Scientist: How does a small helical binder cover an oily patch of phenylalanines and leucines while accommodating the charged side chains around it? That is the problem at this site on EF-hand domain family member D1.

The target sequence is: TGGLQYDAGRDGFIDLMELKLMMEKLGAPQTHLGLKSMIKEVDEDFDGKLSFREFLLIFHKAAAGELQEDSGLMALAKLSEIDVALEGVRGAKDFFEAKAQALSSASKFEAELKAEQDERKREEEERKLRQAAFKELKATFST

The starting minibinder, 86 residues long, is: PSNEEIIEDAEILLEGLNALGDENASAGDLIYAVILLGRIVRPASAEPRRIFRDFVERMAATRASNAENSRKLKEAIREIIEALRQ

Predicted structure:
């Protein structure tokens, strides 16, 4: 029945497709198998996803020398070594702002749908009351 | 790059995260922002880089919600900006 379930207490996850898109945005595209290997090295649960904490372990392991030099995870860790062009940071800001606006628009649309449904329910209730009142009036005259 | 240029980049990133909002940040958003922050501070002096390193180590050791991680990331960016203004 109608309870909303929130997973508010859990870290969000990044899946293989999201990681692929992120690596492409960062200028370091990876193969499908390379991405699977990246996730497998830190994801001992084999759910095919990374939490924020699991991702940050990649940087820690690279700094400690625990990653293979030719692994996709070492390539990911080395992304922070590349100087950022101003376009890259502005692109990120634009992306975050667009996401915020899309989320706001979806919430506004849902509110408009609910208001429309509530209006129709109120109109139907009023119609029923009018029908009941007319029916009672009619019955009064039948006698 | 100058401290002013690094500050400008860090402020742009912070503005984006503020516009997104802590409650809307996904794990992917935070990962993307952390990678960019690392790139931003790499040419900086030792103190901004230390602040970033300590932030990464602390967050890797602690389980928290995306919203809490978003707030802590923004705090780290502000600390970095402050250190750069020295």
């Amino acid at each position: 029945t109608g309870g909303l379930q929130y997973d508010a207490g859990r870290d969000g996850f990044i899946d293989l497709m999201e990681l692929k898109l992120m690596m492409e945005k960062l200028g370091a595209p990876q193969t499908h198998l390379g991405l699977k290997s990246m996730i497998k090295e830190v994801d001992e649960d084999f759910d095919g996803k990374l939490s924020f904490r699991e991702f940050l372990l990649i940087f820690h392991k690279a700094a400690a020398g625990e990653l293979q030099e030719d692994s996709g995870l070492m390539a990911l860790a080395k992304l922070s070594e590349i100087d950022v062009a101003l376009e890259g940071v502005r692109g990120a800001k634009d992306f975050f702002e667009a996401k915020a606006q899309a989320l706001s628009s979806a919430s506004k649309f849902e509110a408009e749908l609910k208001a429309e449904q509530d209006e129709r329910k109120r109109e139907e209730e009023e119609r029923k009351l009018r029908q009941a009142a007319f029916k009672e009036l009619k019955a009064t005259f039948s006698t | 790059p100058s401290n002013e240029e690094i500050i400008e980049d860090a402020e742009i990133l912070l503005e984006g995260l503020n516009a997104l909002g802590d409650e809307n940040a996904s794990a992917g958003d935070l990962i993307y922002a952390v990678i960019l922050l690392g790139r931003i501070v790499r040419p900086a002096s030792a103190e901004p880089r230390r602040i970033f390193r300590d932030f990464v180590e602390r967050m890797a050791a602690t389980r928290a919600s995306n919203a809490e991680n978003s707030r802590k990331l923004k705090e780290a960016i502000r600390e970095i900006i402050e250190a750069l203004r020295q």

Colleague: Every structure and binding change here is computed, reflecting how a structure prediction model rates each variant's interface, with nothing measured. Mutations are always in the binder, and each mutant is compared with the template, the best design so far.

Scientist: What do D9→Y and L36→M do?

Colleague: Predicted binding is much stronger, and this mutant becomes the template. In helix 1, D9 touches only target V89, whereas tyrosine also reaches V84 and L86. In helix 2, L36 grazes the target, while methionine settles against its L26 and V89. Binder E15 also gains a salt bridge to target K93. Better coverage of nonpolar surface probably helps, though neither mutation can be credited alone.

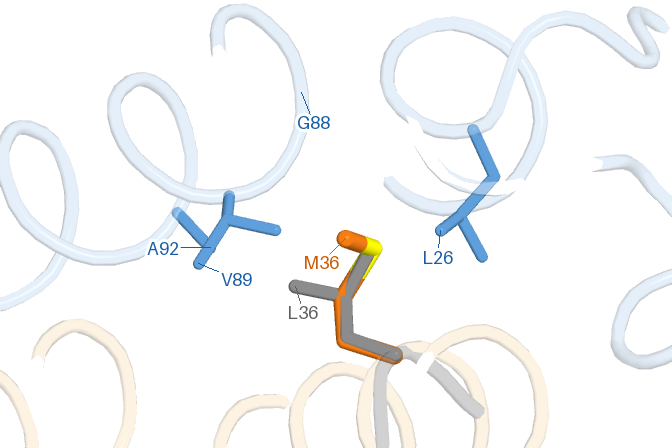
L36→M near target L26 and V89, with the old side chain gray, the new one orange and target residues blue. In every panel, a dashed line is a polar contact in that particular model; the text follows the consensus of the predictions, so the two can differ.

Scientist: And A27→K with A60→G?

Colleague: They weaken predicted binding, so the template stays. In helix 2, lysine trades alanine's contact with target F13 for I14. In helix 3, glycine gives up packing against target L56 and L57 and a backbone hydrogen bond to R53. It may also loosen the helix.

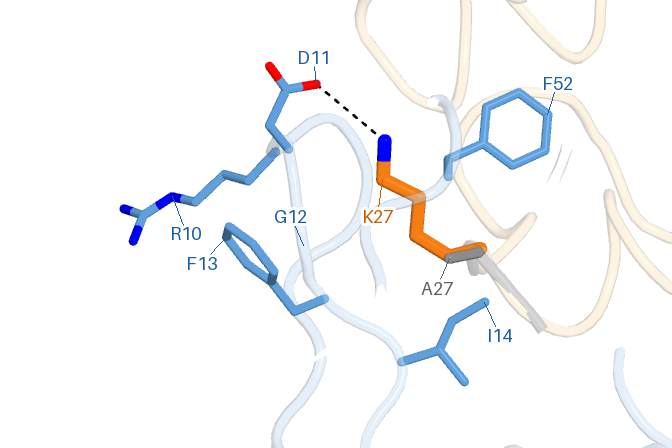
A27→K beside target G12, F13 and I14.

Scientist: How about G38→S, R53→N and R63→E?

Colleague: Predicted binding is stronger, and all three carry forward. In helix 2, serine hydrogen-bonds to target S80, which glycine only skims, and meets target F59. Loop residue 63 no longer puts a positive charge near target R53, plausibly easing repulsion. The binder's own position 53 has no consistent contact either way.

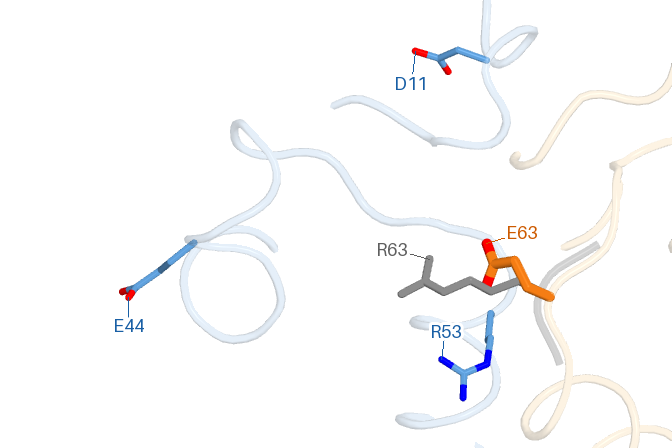
R63→E with target D11, E44 and R53.

Scientist: What happens with L30→Y and M36→R?

Colleague: Predicted binding becomes far weaker, and neither is kept. In the template, L30 rests on target F52, and M36 on target L26 and V89. The mutant cannot be placed reliably, so its contacts are unknown, but extra bulk and a charge could both fit poorly on these oily surfaces.

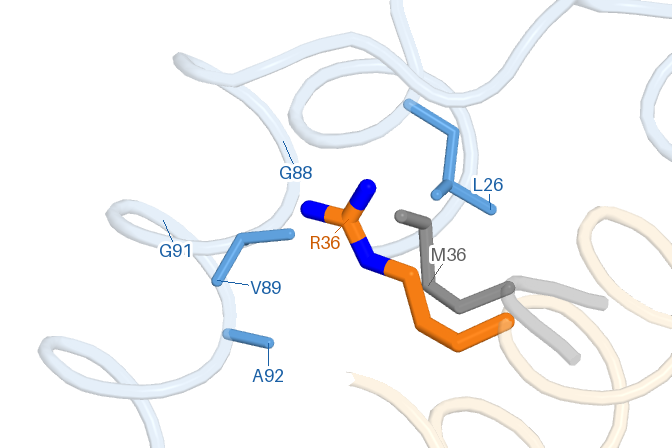
M36→R among target L26, V89 and A92.

Scientist: What about Y9→V plus Y32→L?

Colleague: This pair is dropped, with much weaker predicted binding. Valine retains target V89 but loses V84 and L86. Y32, in helix 2, spans target M22, K25, L26, A92, F95 and F96, of which leucine keeps only M22, L26 and F96. Both smaller side chains seem to leave useful surface uncovered.

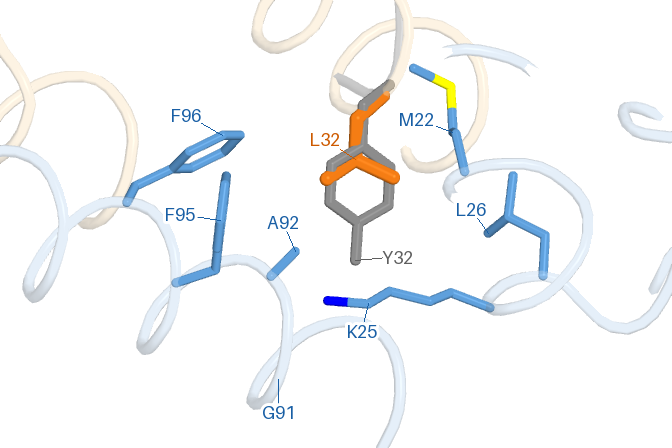
Y32→L amid target M22, K25, L26, A92, F95 and F96.

Scientist: How do I12→D, T62→G and E63→G fare?

Colleague: Predicted binding is far weaker, leaving the template unchanged. In helix 1, I12 lies against target V89, R90 and K93. Aspartate forms a salt bridge with R90 but abandons V89. Binder residues 62 and 63 have little contact to lose, although paired glycines could make their loop too flexible. The new charge pair apparently cannot compensate.

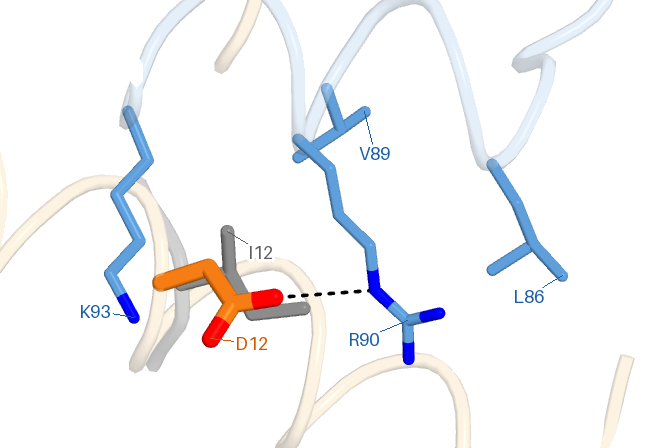
I12→D near target V89, R90 and K93.

Scientist: Suppose Y32→L comes with M59→F and A61→W?

Colleague: Binding is predicted to be weaker, and none is retained. Leucine loses target M22, K25 and A92. In helix 3, phenylalanine only brushes target L56, where methionine sits snugly, while tryptophan gains target L57 and H60. That added packing seems insufficient to offset the losses.

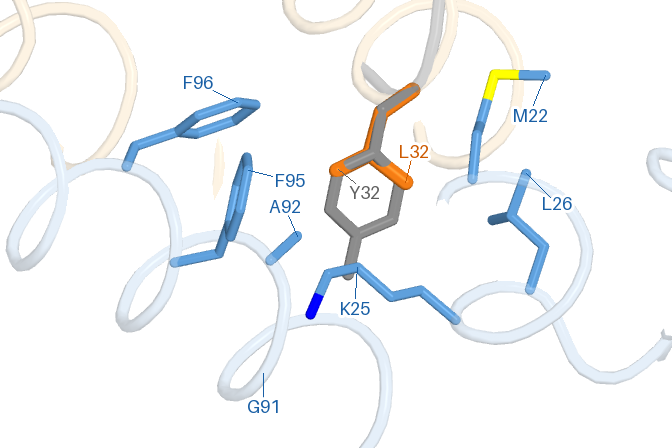
Y32→L with target L26, F95, F96 and their neighbours.

Scientist: What comes of L13→T and G16→F?

Colleague: Much weaker predicted binding, so the template holds. Both original helix 1 residues lightly touch the target around its F96, and the mutant has no trustworthy placement. Perhaps phenylalanine needs unavailable room, or threonine destabilizes the helix; the contacts do not settle it.

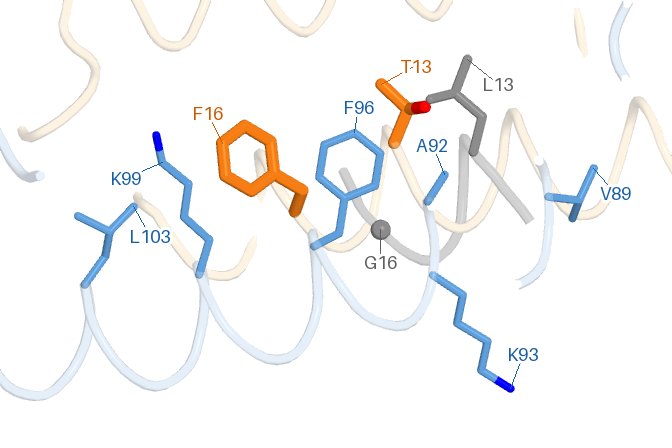
G16→F and L13→T near target V89, A92, K93 and F96.

Scientist: And Y9→R together with L17→M?

Colleague: Predicted binding weakens, and both are left behind. Arginine reaches target L86 and V89 but misses V84, while methionine, in helix 1, meets target F96 just as leucine does. A flexible, charged side chain may cover the nonpolar patch less well than tyrosine's ring.

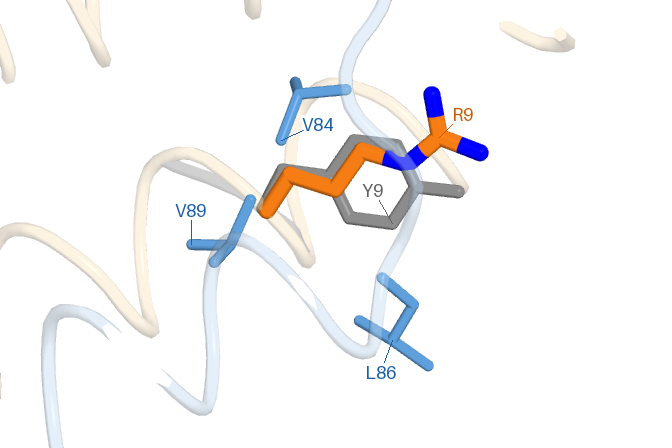
Y9→R beside target V84, L86 and V89.

Scientist: What is the effect of I31→V and S38→R?

Colleague: The mutant has weaker predicted binding and is set aside. In helix 2, valine keeps isoleucine's partners, target I14, M22, F52 and F55, though with one less carbon it may fill that pocket less fully. Arginine touches target S80 but loses serine's hydrogen bond there and its contact with target F59.

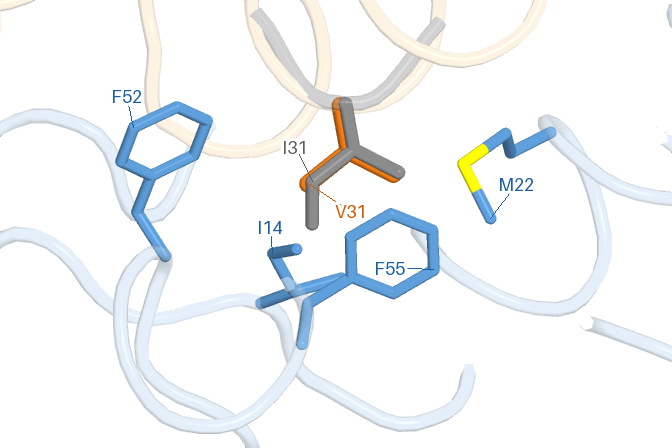
I31→V among target I14, M22, F52 and F55.

Scientist: How about L13→R with L20→M?

Colleague: Predicted binding is far weaker, and the template stands. L20, in helix 1, normally leans on target F96 and K99, while L13 grazes target V89, A92 and F96. The mutant's position is too uncertain to assign contacts. One possibility is that arginine's charge is poorly tolerated in such nonpolar surroundings.

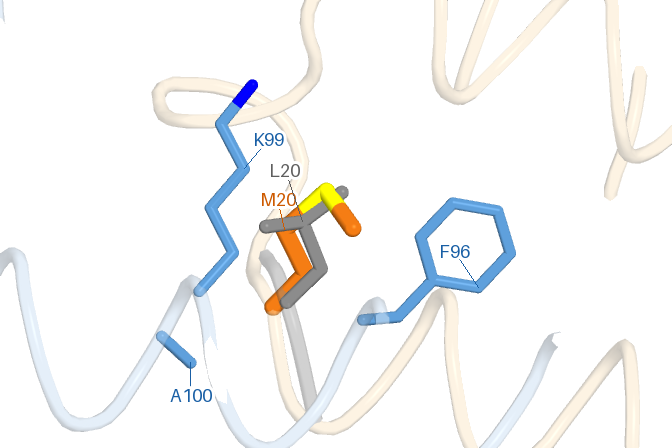
L20→M, with the mutant overlaid on the template's pose, near target F96, K99 and A100.

Scientist: What do I12→L and N18→E give?

Colleague: Stronger predicted binding, making this the new template. Leucine keeps target V89 and K93 but lets go of R90, and binder V34 regains a contact with target L56. Position 18, also in helix 1, has no lasting target contact before or after. The contacts hardly explain the gain, though both new residues generally favor helices more than those they replace.

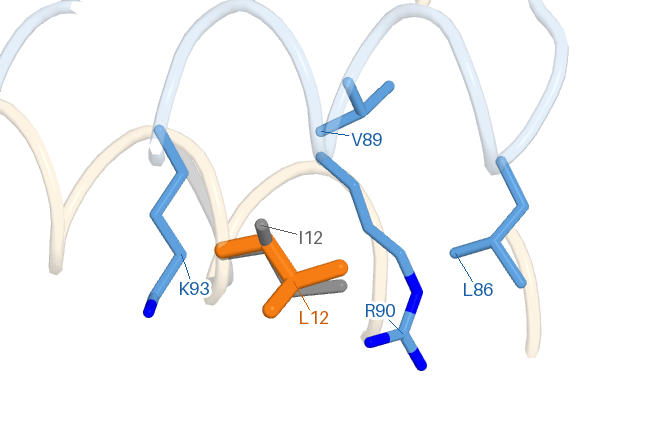
I12→L alongside target V89, R90 and K93.

Scientist: And the combination Y9→I, Y32→L and T62→D?

Colleague: It makes predicted binding much weaker and is discarded. Isoleucine holds only target V89, leucine holds only target M22 and L26, and residue 62 still just skims target R53. Every mutant containing Y32→L fares worse, suggesting that the ring matters, although that mutation never appears alone.

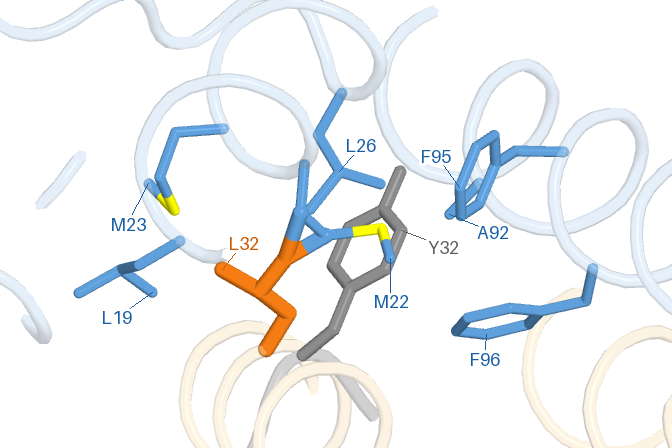
Y32→L near target M22, L26, A92, F95 and F96.

Scientist: What about V56→F, E63→Q and N69→W?

Colleague: Binding is predicted to be far weaker, so none carries forward. In this template, E63 forms a salt bridge with target R53, which glutamine loses. Phenylalanine, in helix 3, adds target H60, and tryptophan, in helix 4, stays on target F52. Meanwhile, binder V34 and S38 lose packing, so the larger rings may be propping helix 2 away from the target.

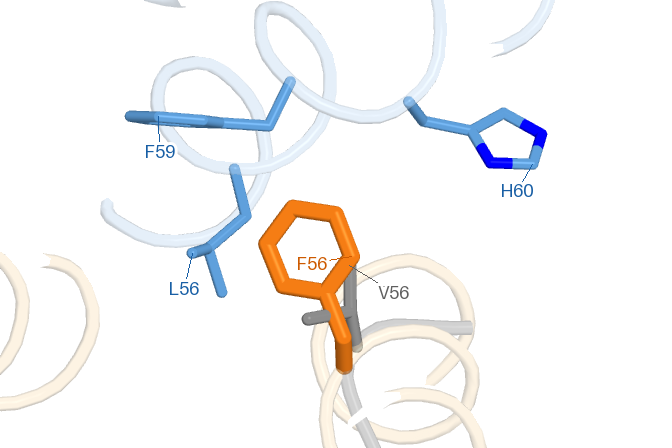
V56→F with target L56, F59 and H60.

Scientist: How does R42→W with A60→L compare?

Colleague: Predicted binding is much weaker than the template's, and the pair is dropped. R42, in helix 2, hydrogen-bonds to the backbone of target E81 and forms a salt bridge with target D83. Tryptophan merely rests against E81. Leucine keeps alanine's contacts and adds target H60, which probably cannot repay the lost polar interactions.

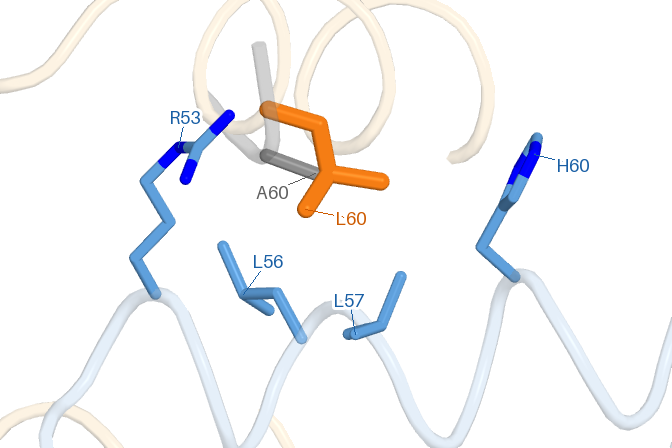
A60→L beside target R53, L56, L57 and H60.

Scientist: And Y9→W with S38→A?

Colleague: Predicted binding comes out far weaker, and neither is adopted. Tryptophan touches target V84, L86 and V89, as tyrosine does, while alanine exchanges target F59 for S80. Binder M36 also loses target G88. Ring shape or the missing hydroxyls might matter, but these modest contact changes do not explain so large a drop.

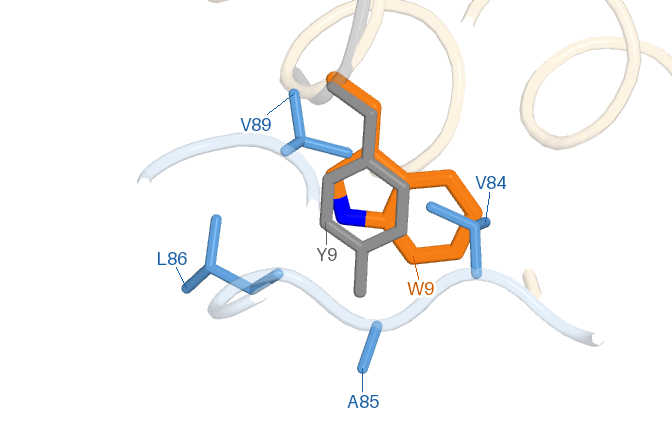
Y9→W near target V84, L86 and V89.

Scientist: Which design is best overall?

Colleague: The one carrying D9→Y, I12→L, N18→E, L36→M, G38→S, R53→N and R63→E, whose predicted binding is much stronger than the starting design's, with a confidently modelled interface.

Its sequence is: PSNEEIIEYAELLLEGLEALGDENASAGDLIYAVIMLSRIVRPASAEPRRIFNDFVERMAATEASNAENSRKLKEAIREIIEALRQ

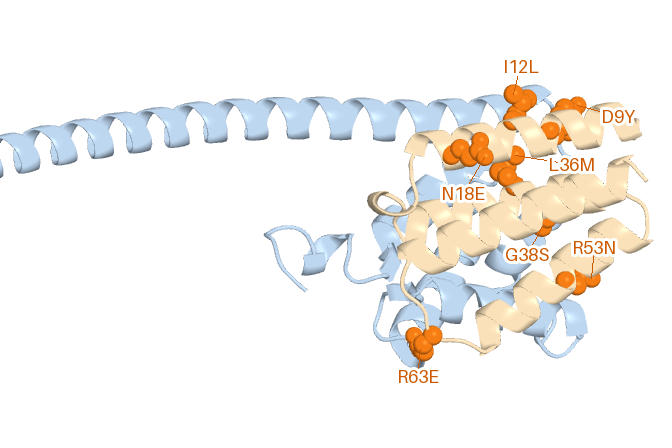
The whole final complex, with the target pale blue, the binder pale orange and side chains differing from the start as orange spheres.

Scientist: So what does this target want from a binder?

Colleague: The predictions favor a closely fitted hydrophobic core on helix 2: I31 against target I14, M22, F52 and F55, an aromatic Y32 between target L26 and F96, and a flexible, nonpolar M36 reaching target V89. On helix 1, they favor tyrosine at 9, covering target V84, L86 and V89, and leucine at 12. Around that core, they prefer small residues at 38 and 60, serine and alanine respectively, and complementary charges, with R42 facing target D83 and E63 facing target R53.

They argue against charges at binder positions 9, 12, 13 and 36, shrinking either interface tyrosine, introducing glycine around positions 60 to 63, and adding bulk at 16, 56 or 60. Because the mutations all come in groups, each of these preferences remains an inference.